# Residue replacements in a minibinder against PxpB

The target is the bacterial 5-oxoprolinase subunit PxpB.

Target sequence: MIYERPRFLPGGDSALFIELGDTIDPELNRRIRRLHLAIQEAAPPGLVETVPAYRSLLVCYEPREVSPQQLRASLELLIDKTEAGEFPAPKVTEVPTVYGGEYGPDLEFVAEHNGLSPEDVVRLHARKVYLIYVLGFIPGFAYLGGLSPRIATPRLATPRARIPAGSVGIAGNQTGIYPAESPGGWRLIGRTPVELFHPEKEPPSLLQMGDYVEFVPITAQEFSRITEEVEQGTYRPKETPLIREDDSGGI

Starting binder sequence: GEEELERIFNEAAEKVKNSDDEDEMFLLSDEFQDRAEKVASDTDEFQNVVMRYFALADYYWKQLMRRQ

The two are predicted to dock like this:
Amino acid sequence: MIYERPRFLPGGDSALFIELGDTIDPELNRRIRRLHLAIQEAAPPGLVETVPAYRSLLVCYEPREVSPQQLRASLELLIDKTEAGEFPAPKVTEVPTVYGGEYGPDLEFVAEHNGLSPEDVVRLHARKVYLIYVLGFIPGFAYLGGLSPRIATPRLATPRARIPAGSVGIAGNQTGIYPAESPGGWRLIGRTPVELFHPEKEPPSLLQMGDYVEFVPITAQEFSRITEEVEQGTYRPKETPLIREDDSGGI
Amino acid sequence: GEEELERIFNEAAEKVKNSDDEDEMFLLSDEFQDRAEKVASDTDEFQNVVMRYFALADYYWKQLMRRQ
């Protein structure tokens, strides 16, 4: 349910949360996206950064420049305006992905767990448009909605100590991409050579909350070629605008 | 309930704000998720508070990267 009035929650000494509703829902997430974009455009005094979550928005500020009360007053005005505003259409980013083998060591487990062939798992996972609900924790890690329930698979009971950067995984009814080598418990079904986070770029994350991802199967040879292009700085991800936003966008 | 969940969240937020070590951030995340799961009333509340935590941790992780 969308709240009649936004809730403001503490985020520590230099941040606060704006919560717009009480469910995990694409419409609430789209409202968070609109608010996120509106606040960044308005750049109220003392604003440092905004970080979207499922149904809330983290607003980070410099307390030496603005009090939380002053910031809240500015944000309440922006919230009222945002519901009527026009915002850029989300984009779909194609993510080239090698499935299985050394790139996706858990693909066969996911298949067996769900009574499917590995080829069926790839068919159900690839070439589907997934909503980016949240970027978080590890910078550039996108949490995607819209995974087919037919391939949902529990996390590992014991996480791996080292998951390769670019690994594509399934955990429960979620799918996502590890942007860096890290520990993790997701079932790994593939890997992309695409660089998801580059601290010197603006924005540093390739993927943005409220946009979409489509996984495109590639061969190991293509993986190697794209890896070289990424290392040389010549790789350009294929991105297309989503011409019309759907209310059911990936959940 | 909700009041205790917010208390746990605020304690975890302070710990992650003060972390100087990426490995510690993973340990703090696991600790928070374990505590939150025991207190959250359902899966939706648990998932939501975890993603709020991840948003905050993302911010502090990026701050840590800028200091390096």

All structures and binding effects here are model predictions, and experiments might show something different.

## M51E

Binder Met51, on helix 3, rests against target Tyr54, Val134 and Tyr143. For binding to the target, M51E is predicted to be beneficial, and this mutant becomes the incumbent.

Glu51 still touches target Tyr54 and Val134, reaches Tyr133, and forms a salt bridge with Arg55 and a hydrogen bond to its backbone. Pairing with that arginine probably repays the cost of placing a charge in the interface. The binder also shifts, making new helix 2 contacts, so the gain may not be entirely local.

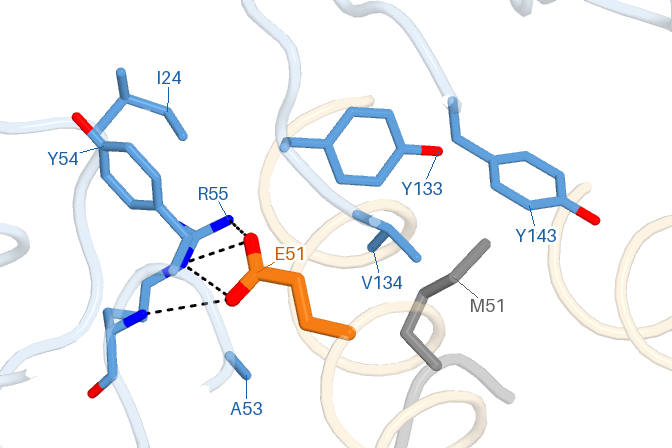
M51E near target Tyr54, Arg55 and Val134, with the old side chain gray, the new one orange and target residues blue. These views use one predicted model apiece and draw its polar contacts as dashes; the discussion ignores those that don't recur across predictions.

## E6N/K17R/N48S

Binder Glu6 has no lasting target contact, Lys17 grazes target Asp13, and Asn48 brushes target Glu19 and Arg55. If tested, E6N/K17R/N48S is expected to come out ahead of the incumbent. These replacements join M51E in the new incumbent.

The new side chains are as peripheral as the old, although binder Gln47 gains a hydrogen bond to target Arg55. The direct contacts do not explain the improvement, and no single replacement can take the credit.

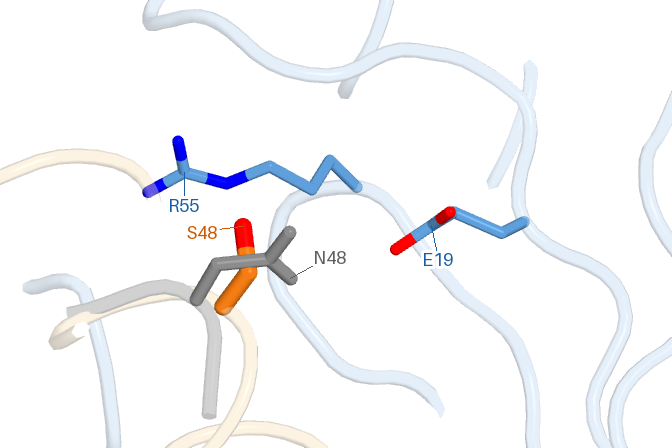
N48S beside target Glu19 and Arg55.

## F26L/D30M/Q33H

On helix 2, binder Phe26 nestles among target Phe137, Ile138, Phe141, Tyr178, Ser182 and Pro183. Binder Asp30 forms a salt bridge with target Arg155 and a hydrogen bond with Trp186, while binder Gln33 hydrogen-bonds to target Gln174. The predicted outcome for target engagement is a large loss, so the incumbent stays.

Leu26 reaches only target Ile138, Met30 lies against target Phe137 and Pro183, and His33 just grazes target Arg155. A poorly filled pocket and broken polar links probably both contribute.

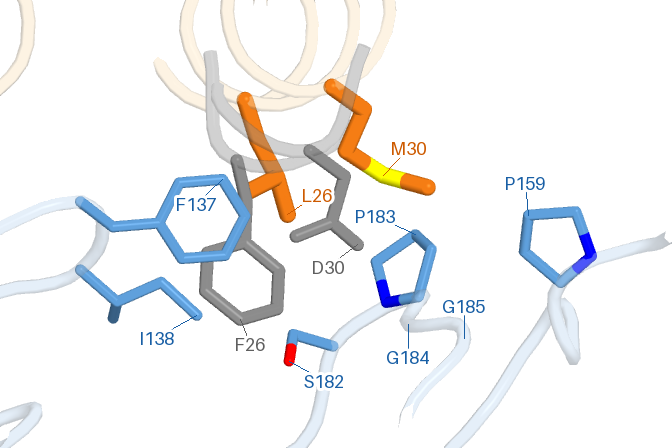
F26L and D30M near target Phe137, Ile138 and Pro183.

## E24D/F26L/D30M

Binder Glu24 has no regular partner, whereas Phe26 fills the aromatic pocket and Asp30 holds target Arg155 and Trp186. Swapping in E24D/F26L/D30M is predicted to leave a far weaker binder than the incumbent.

The binder shifts, and none of the new residues keeps steady contact with the target. The F26L/D30M pair, shared with the previous mutant, is the likely cause, though its members are not separated here.

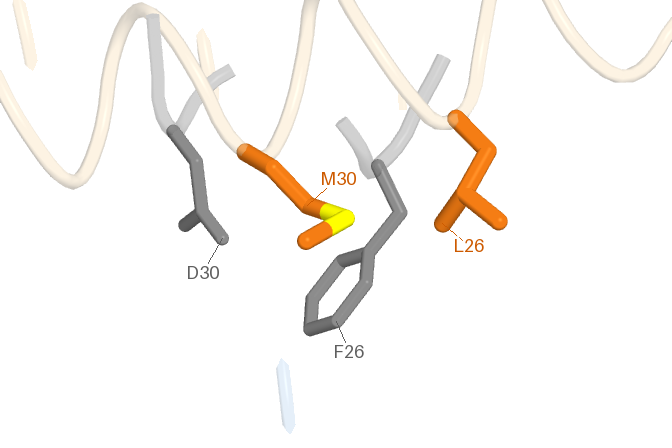
F26L and D30M, with the old binder laid onto the new pose and no target residue close enough to draw.

## R52A/F54Y/D58K

Binder Arg52 lies against target Leu9 and Phe17 and pairs with Glu19. Binder Phe54 contacts target Val134, Gly136, Phe137 and Tyr143, and binder Asp58 also touches target Phe137. For binding, this combination is predicted to be severely detrimental, and it is dropped.

The mutant cannot be placed reliably on the target, so its contacts are unknown. Plausibly, alanine forfeits packing and a salt bridge, while tyrosine brings a hydroxyl into a snug site. The charge reversal may also matter.

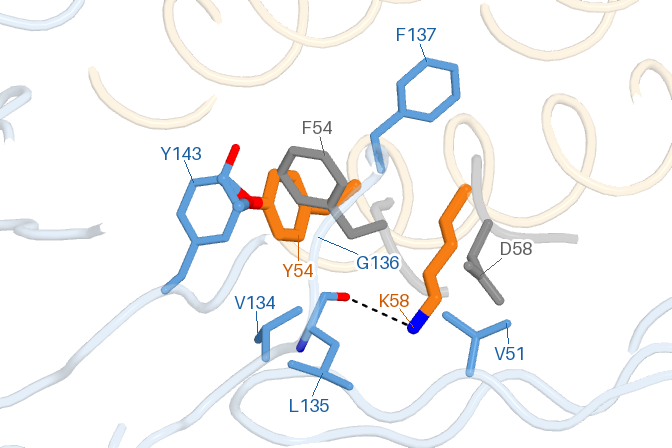
F54Y and D58K with target Val134, Phe137 and Tyr143.

## F26H/D34N/A55P

Binder Phe26 occupies its pocket, Asp34 skims target Arg155, and Ala55 sits against target Val51 and Leu58. In a test, this mutant is expected to fall far behind the incumbent.

His26 keeps target Ile138, Ser182 and Pro183 but loses the aromatic partners. Asn34 touches target Arg155, and Pro55 retains alanine's neighbors. Histidine may be too small and polar for the pocket, and proline, lacking a backbone amide hydrogen, may distort helix 3.

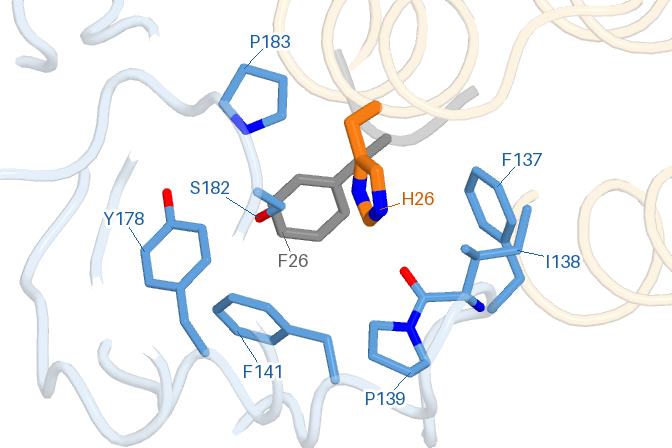
F26H among target Phe137, Phe141, Tyr178 and Pro183.

## A55S/L56F/D58E

Binder Ala55 and Leu56 both meet target Leu58, with Ala55 also touching target Val51, while binder Asp58 lies against target Phe137. The computed outcome for engagement is a large loss, leaving the incumbent in place.

Ser55 and Phe56 touch only target Leu58, and Glu58 adds target Val51. Farther along, binder Gln47 loses its hydrogen bond to target Arg55. The bulkier side chains may keep helix 3 from seating properly.

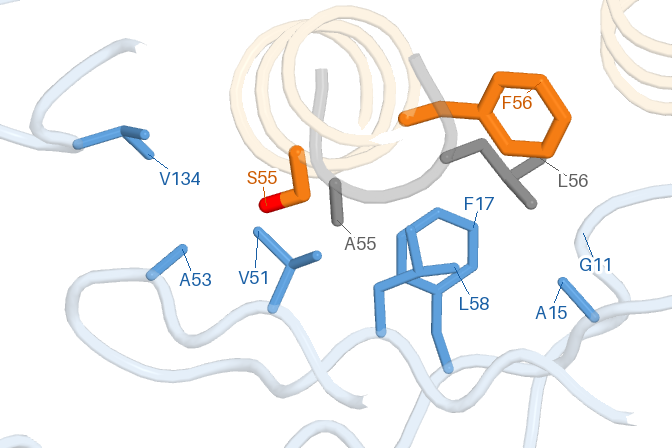
A55S and L56F near target Phe17, Val51 and Leu58.

## A55S

Here only binder Ala55 changes, at its contact with target Val51 and Leu58. Swapping in A55S is predicted to leave an about equally good binder, and it is not carried forward.

Ser55 keeps both neighbors and hydrogen-bonds to the backbone of target Val51, perhaps just offsetting the cost of burying a hydroxyl. The previous loss therefore probably comes from L56F, D58E or the combination.

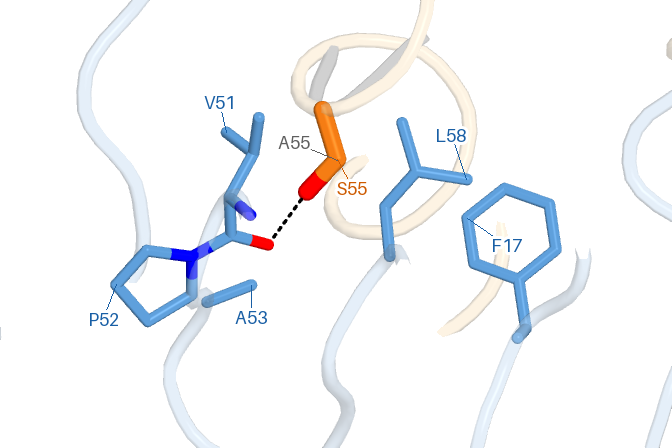
A55S beside target Val51 and Leu58.

## Q47D

Binder Gln47 hydrogen-bonds to target Arg55 and leans on Tyr133. For binding to the target, Q47D is predicted to be strongly detrimental, so the incumbent stands.

Asp47 makes only glancing contact with target Arg55 and Tyr143. Salt bridges appear elsewhere, but binder Phe26 loses target Phe141 and Tyr178. An acid near an arginine looks attractive, yet aspartate is shorter than glutamine and probably lacks the reach.

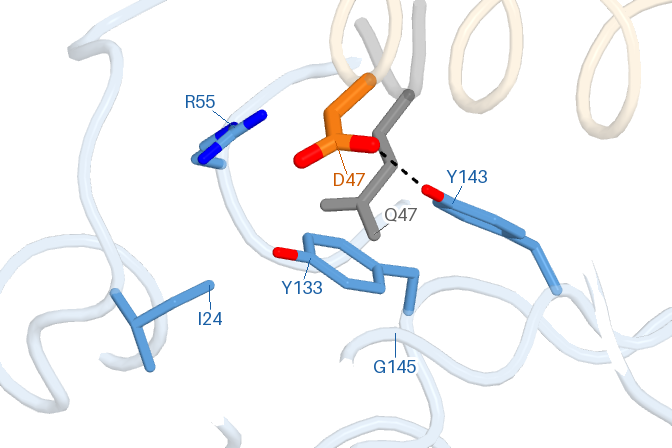
Q47D near target Arg55, Tyr133 and Tyr143.

## D44G/A55S/W61Y

Binder Asp44 touches target Thr23 and pairs with Arg55. Binder Ala55 meets target Val51 and Leu58, and binder Trp61 covers target Phe137 and Pro139. If tested, this mutant is expected to come out behind the incumbent.

Gly44 loses the salt bridge, Ser55 keeps its neighbors, and Tyr61 retains only target Phe137. Since A55S alone appears neutral, the lost charge pair, glycine's flexibility or the smaller ring is a likelier cause.

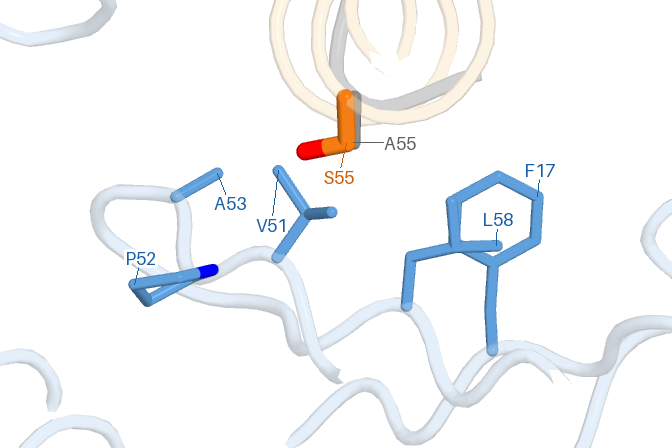
A55S with target Val51, Ala53 and Leu58.

## F46E

Binder Phe46 touches the target only at Gln174. The modelled outcome of F46E for engagement is a large loss, and the incumbent is kept.

No trustworthy bound arrangement emerges, and so modest a contact hardly explains this. The ring may also support the binder's own helical bundle, a role that a charged glutamate would fill poorly.

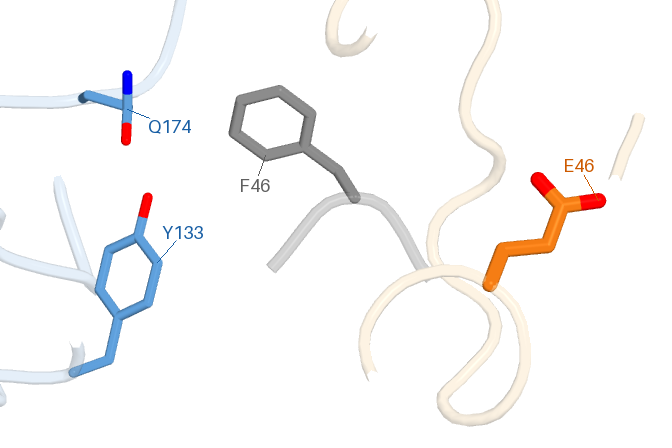
F46E laid onto the earlier design's pose, beside target Tyr133 and Gln174.

## D30N/R52A/F54R

Binder Asp30 and Arg52 form salt bridges with target Arg155 and Glu19 respectively, and binder Phe54 covers the patch around target Val134 and Tyr143. Swapping in these replacements is predicted to give a much weaker binder, which is set aside.

Its placement is too uncertain to read contacts from. Removing salt bridges while putting a charge on a nonpolar patch is plausibly costly. R52A also appears in an earlier mutant that could not be placed, but is not isolated in either.

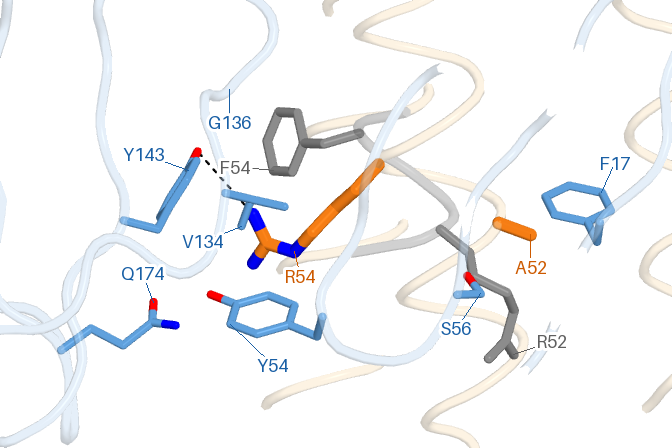
F54R and R52A with target Phe17, Val134 and Tyr143.

## S48Y/F54M/K62A

Binder Ser48 brushes target Glu19 and Arg55, binder Phe54 covers its nonpolar patch, and binder Lys62 pairs with target Glu49. For binding, S48Y/F54M/K62A is computed to be detrimental, so the incumbent remains.

Tyr48 gains packing and a hydrogen bond to target Glu19, Met54 keeps phenylalanine's partners, and Ala62 loses contact. Binder Gln47 also releases target Arg55. The lost polar links, or a looser fit from flexible methionine, may outweigh tyrosine's additions.

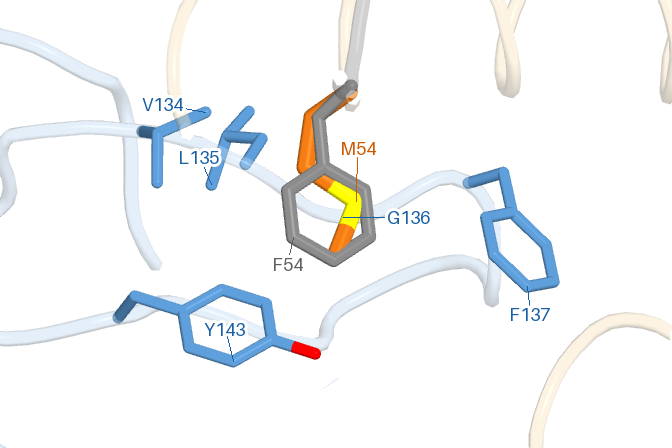
F54M against target Val134, Gly136, Phe137 and Tyr143.

## Q47K/R52E/L56M

Binder Gln47 engages target Arg55 and Tyr133, binder Arg52 contacts target Leu9, Phe17 and Glu19, and binder Leu56 touches target Leu58. If tested, the mutant is expected to trail the incumbent by a wide margin.

Lys47 keeps only target Tyr133, while Glu52 and Met56 have no lasting partners. Repulsion is a reasonable inference, since lysine now sits near target Arg55 and glutamate near target Glu19.

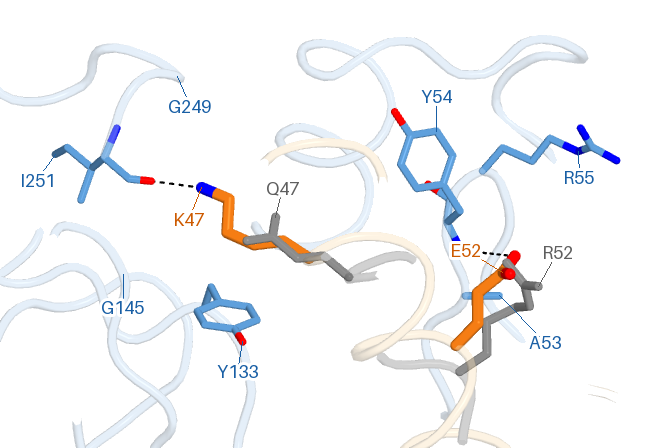
Q47K and R52E with target Tyr54, Arg55 and Tyr133.

## D30W

Binder Asp30 links target Arg155 and Trp186 through its carboxylate. The predicted outcome of D30W for engagement is a large loss, and the incumbent is unchanged.

Trp30 lies against target Arg155, Pro159 and Gly185 but makes neither polar link, and binder Glu37 loses contact with target Gly172 and the Asn173 backbone. Bulk apparently cannot substitute for a well-placed charge, consistent with the mutants carrying D30M or D30N.

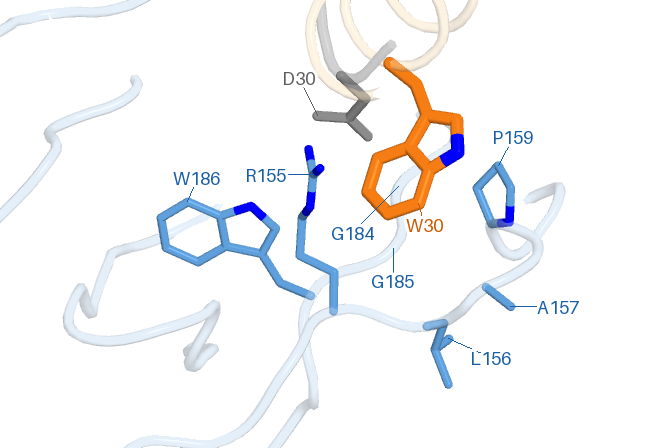
D30W near target Arg155, Pro159 and Trp186.

## The final design and what the target wants

The best design by predicted binding carries E6N/K17R/N48S/M51E, and its interface is modelled with confidence.

Final sequence: GEEELNRIFNEAAEKVRNSDDEDEMFLLSDEFQDRAEKVASDTDEFQSVVERYFALADYYWKQLMRRQ

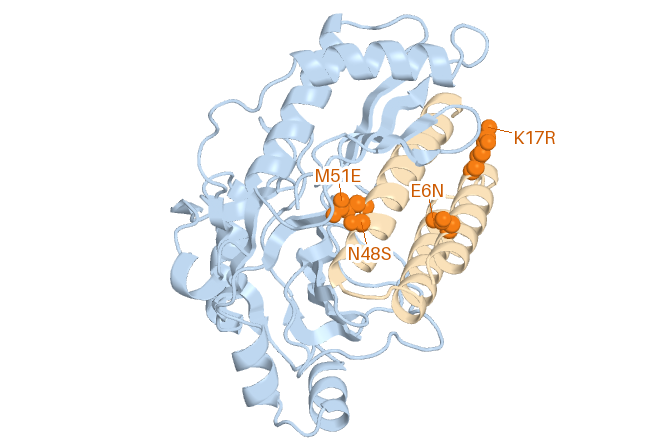
The final complex, with the target pale blue, the binder pale orange and side chains that differ from the start as orange spheres.

On binder helix 2, the predictions favor a compact acid at position 30, facing target Arg155 and Trp186. They also favor phenylalanine at binder positions 26 and 54 and tryptophan at 61, all around target Phe137, although that evidence comes from combined replacements.

On helix 3, they favor meeting target Arg55 with binder Glu51 and Gln47, and keeping binder Phe46, each supported by a single replacement. Less directly, they favor binder Asp44 near that same arginine, and positive charges at binder positions 52 and 62 opposite target Glu19 and Glu49. Binder position 55 accepts a small residue, alanine or serine.

The changes to avoid, on these predictions, are shrinking or charging the aromatic anchors, shortening or removing polar partners, bringing like charges together, and putting proline or extra bulk around binder positions 55 to 58.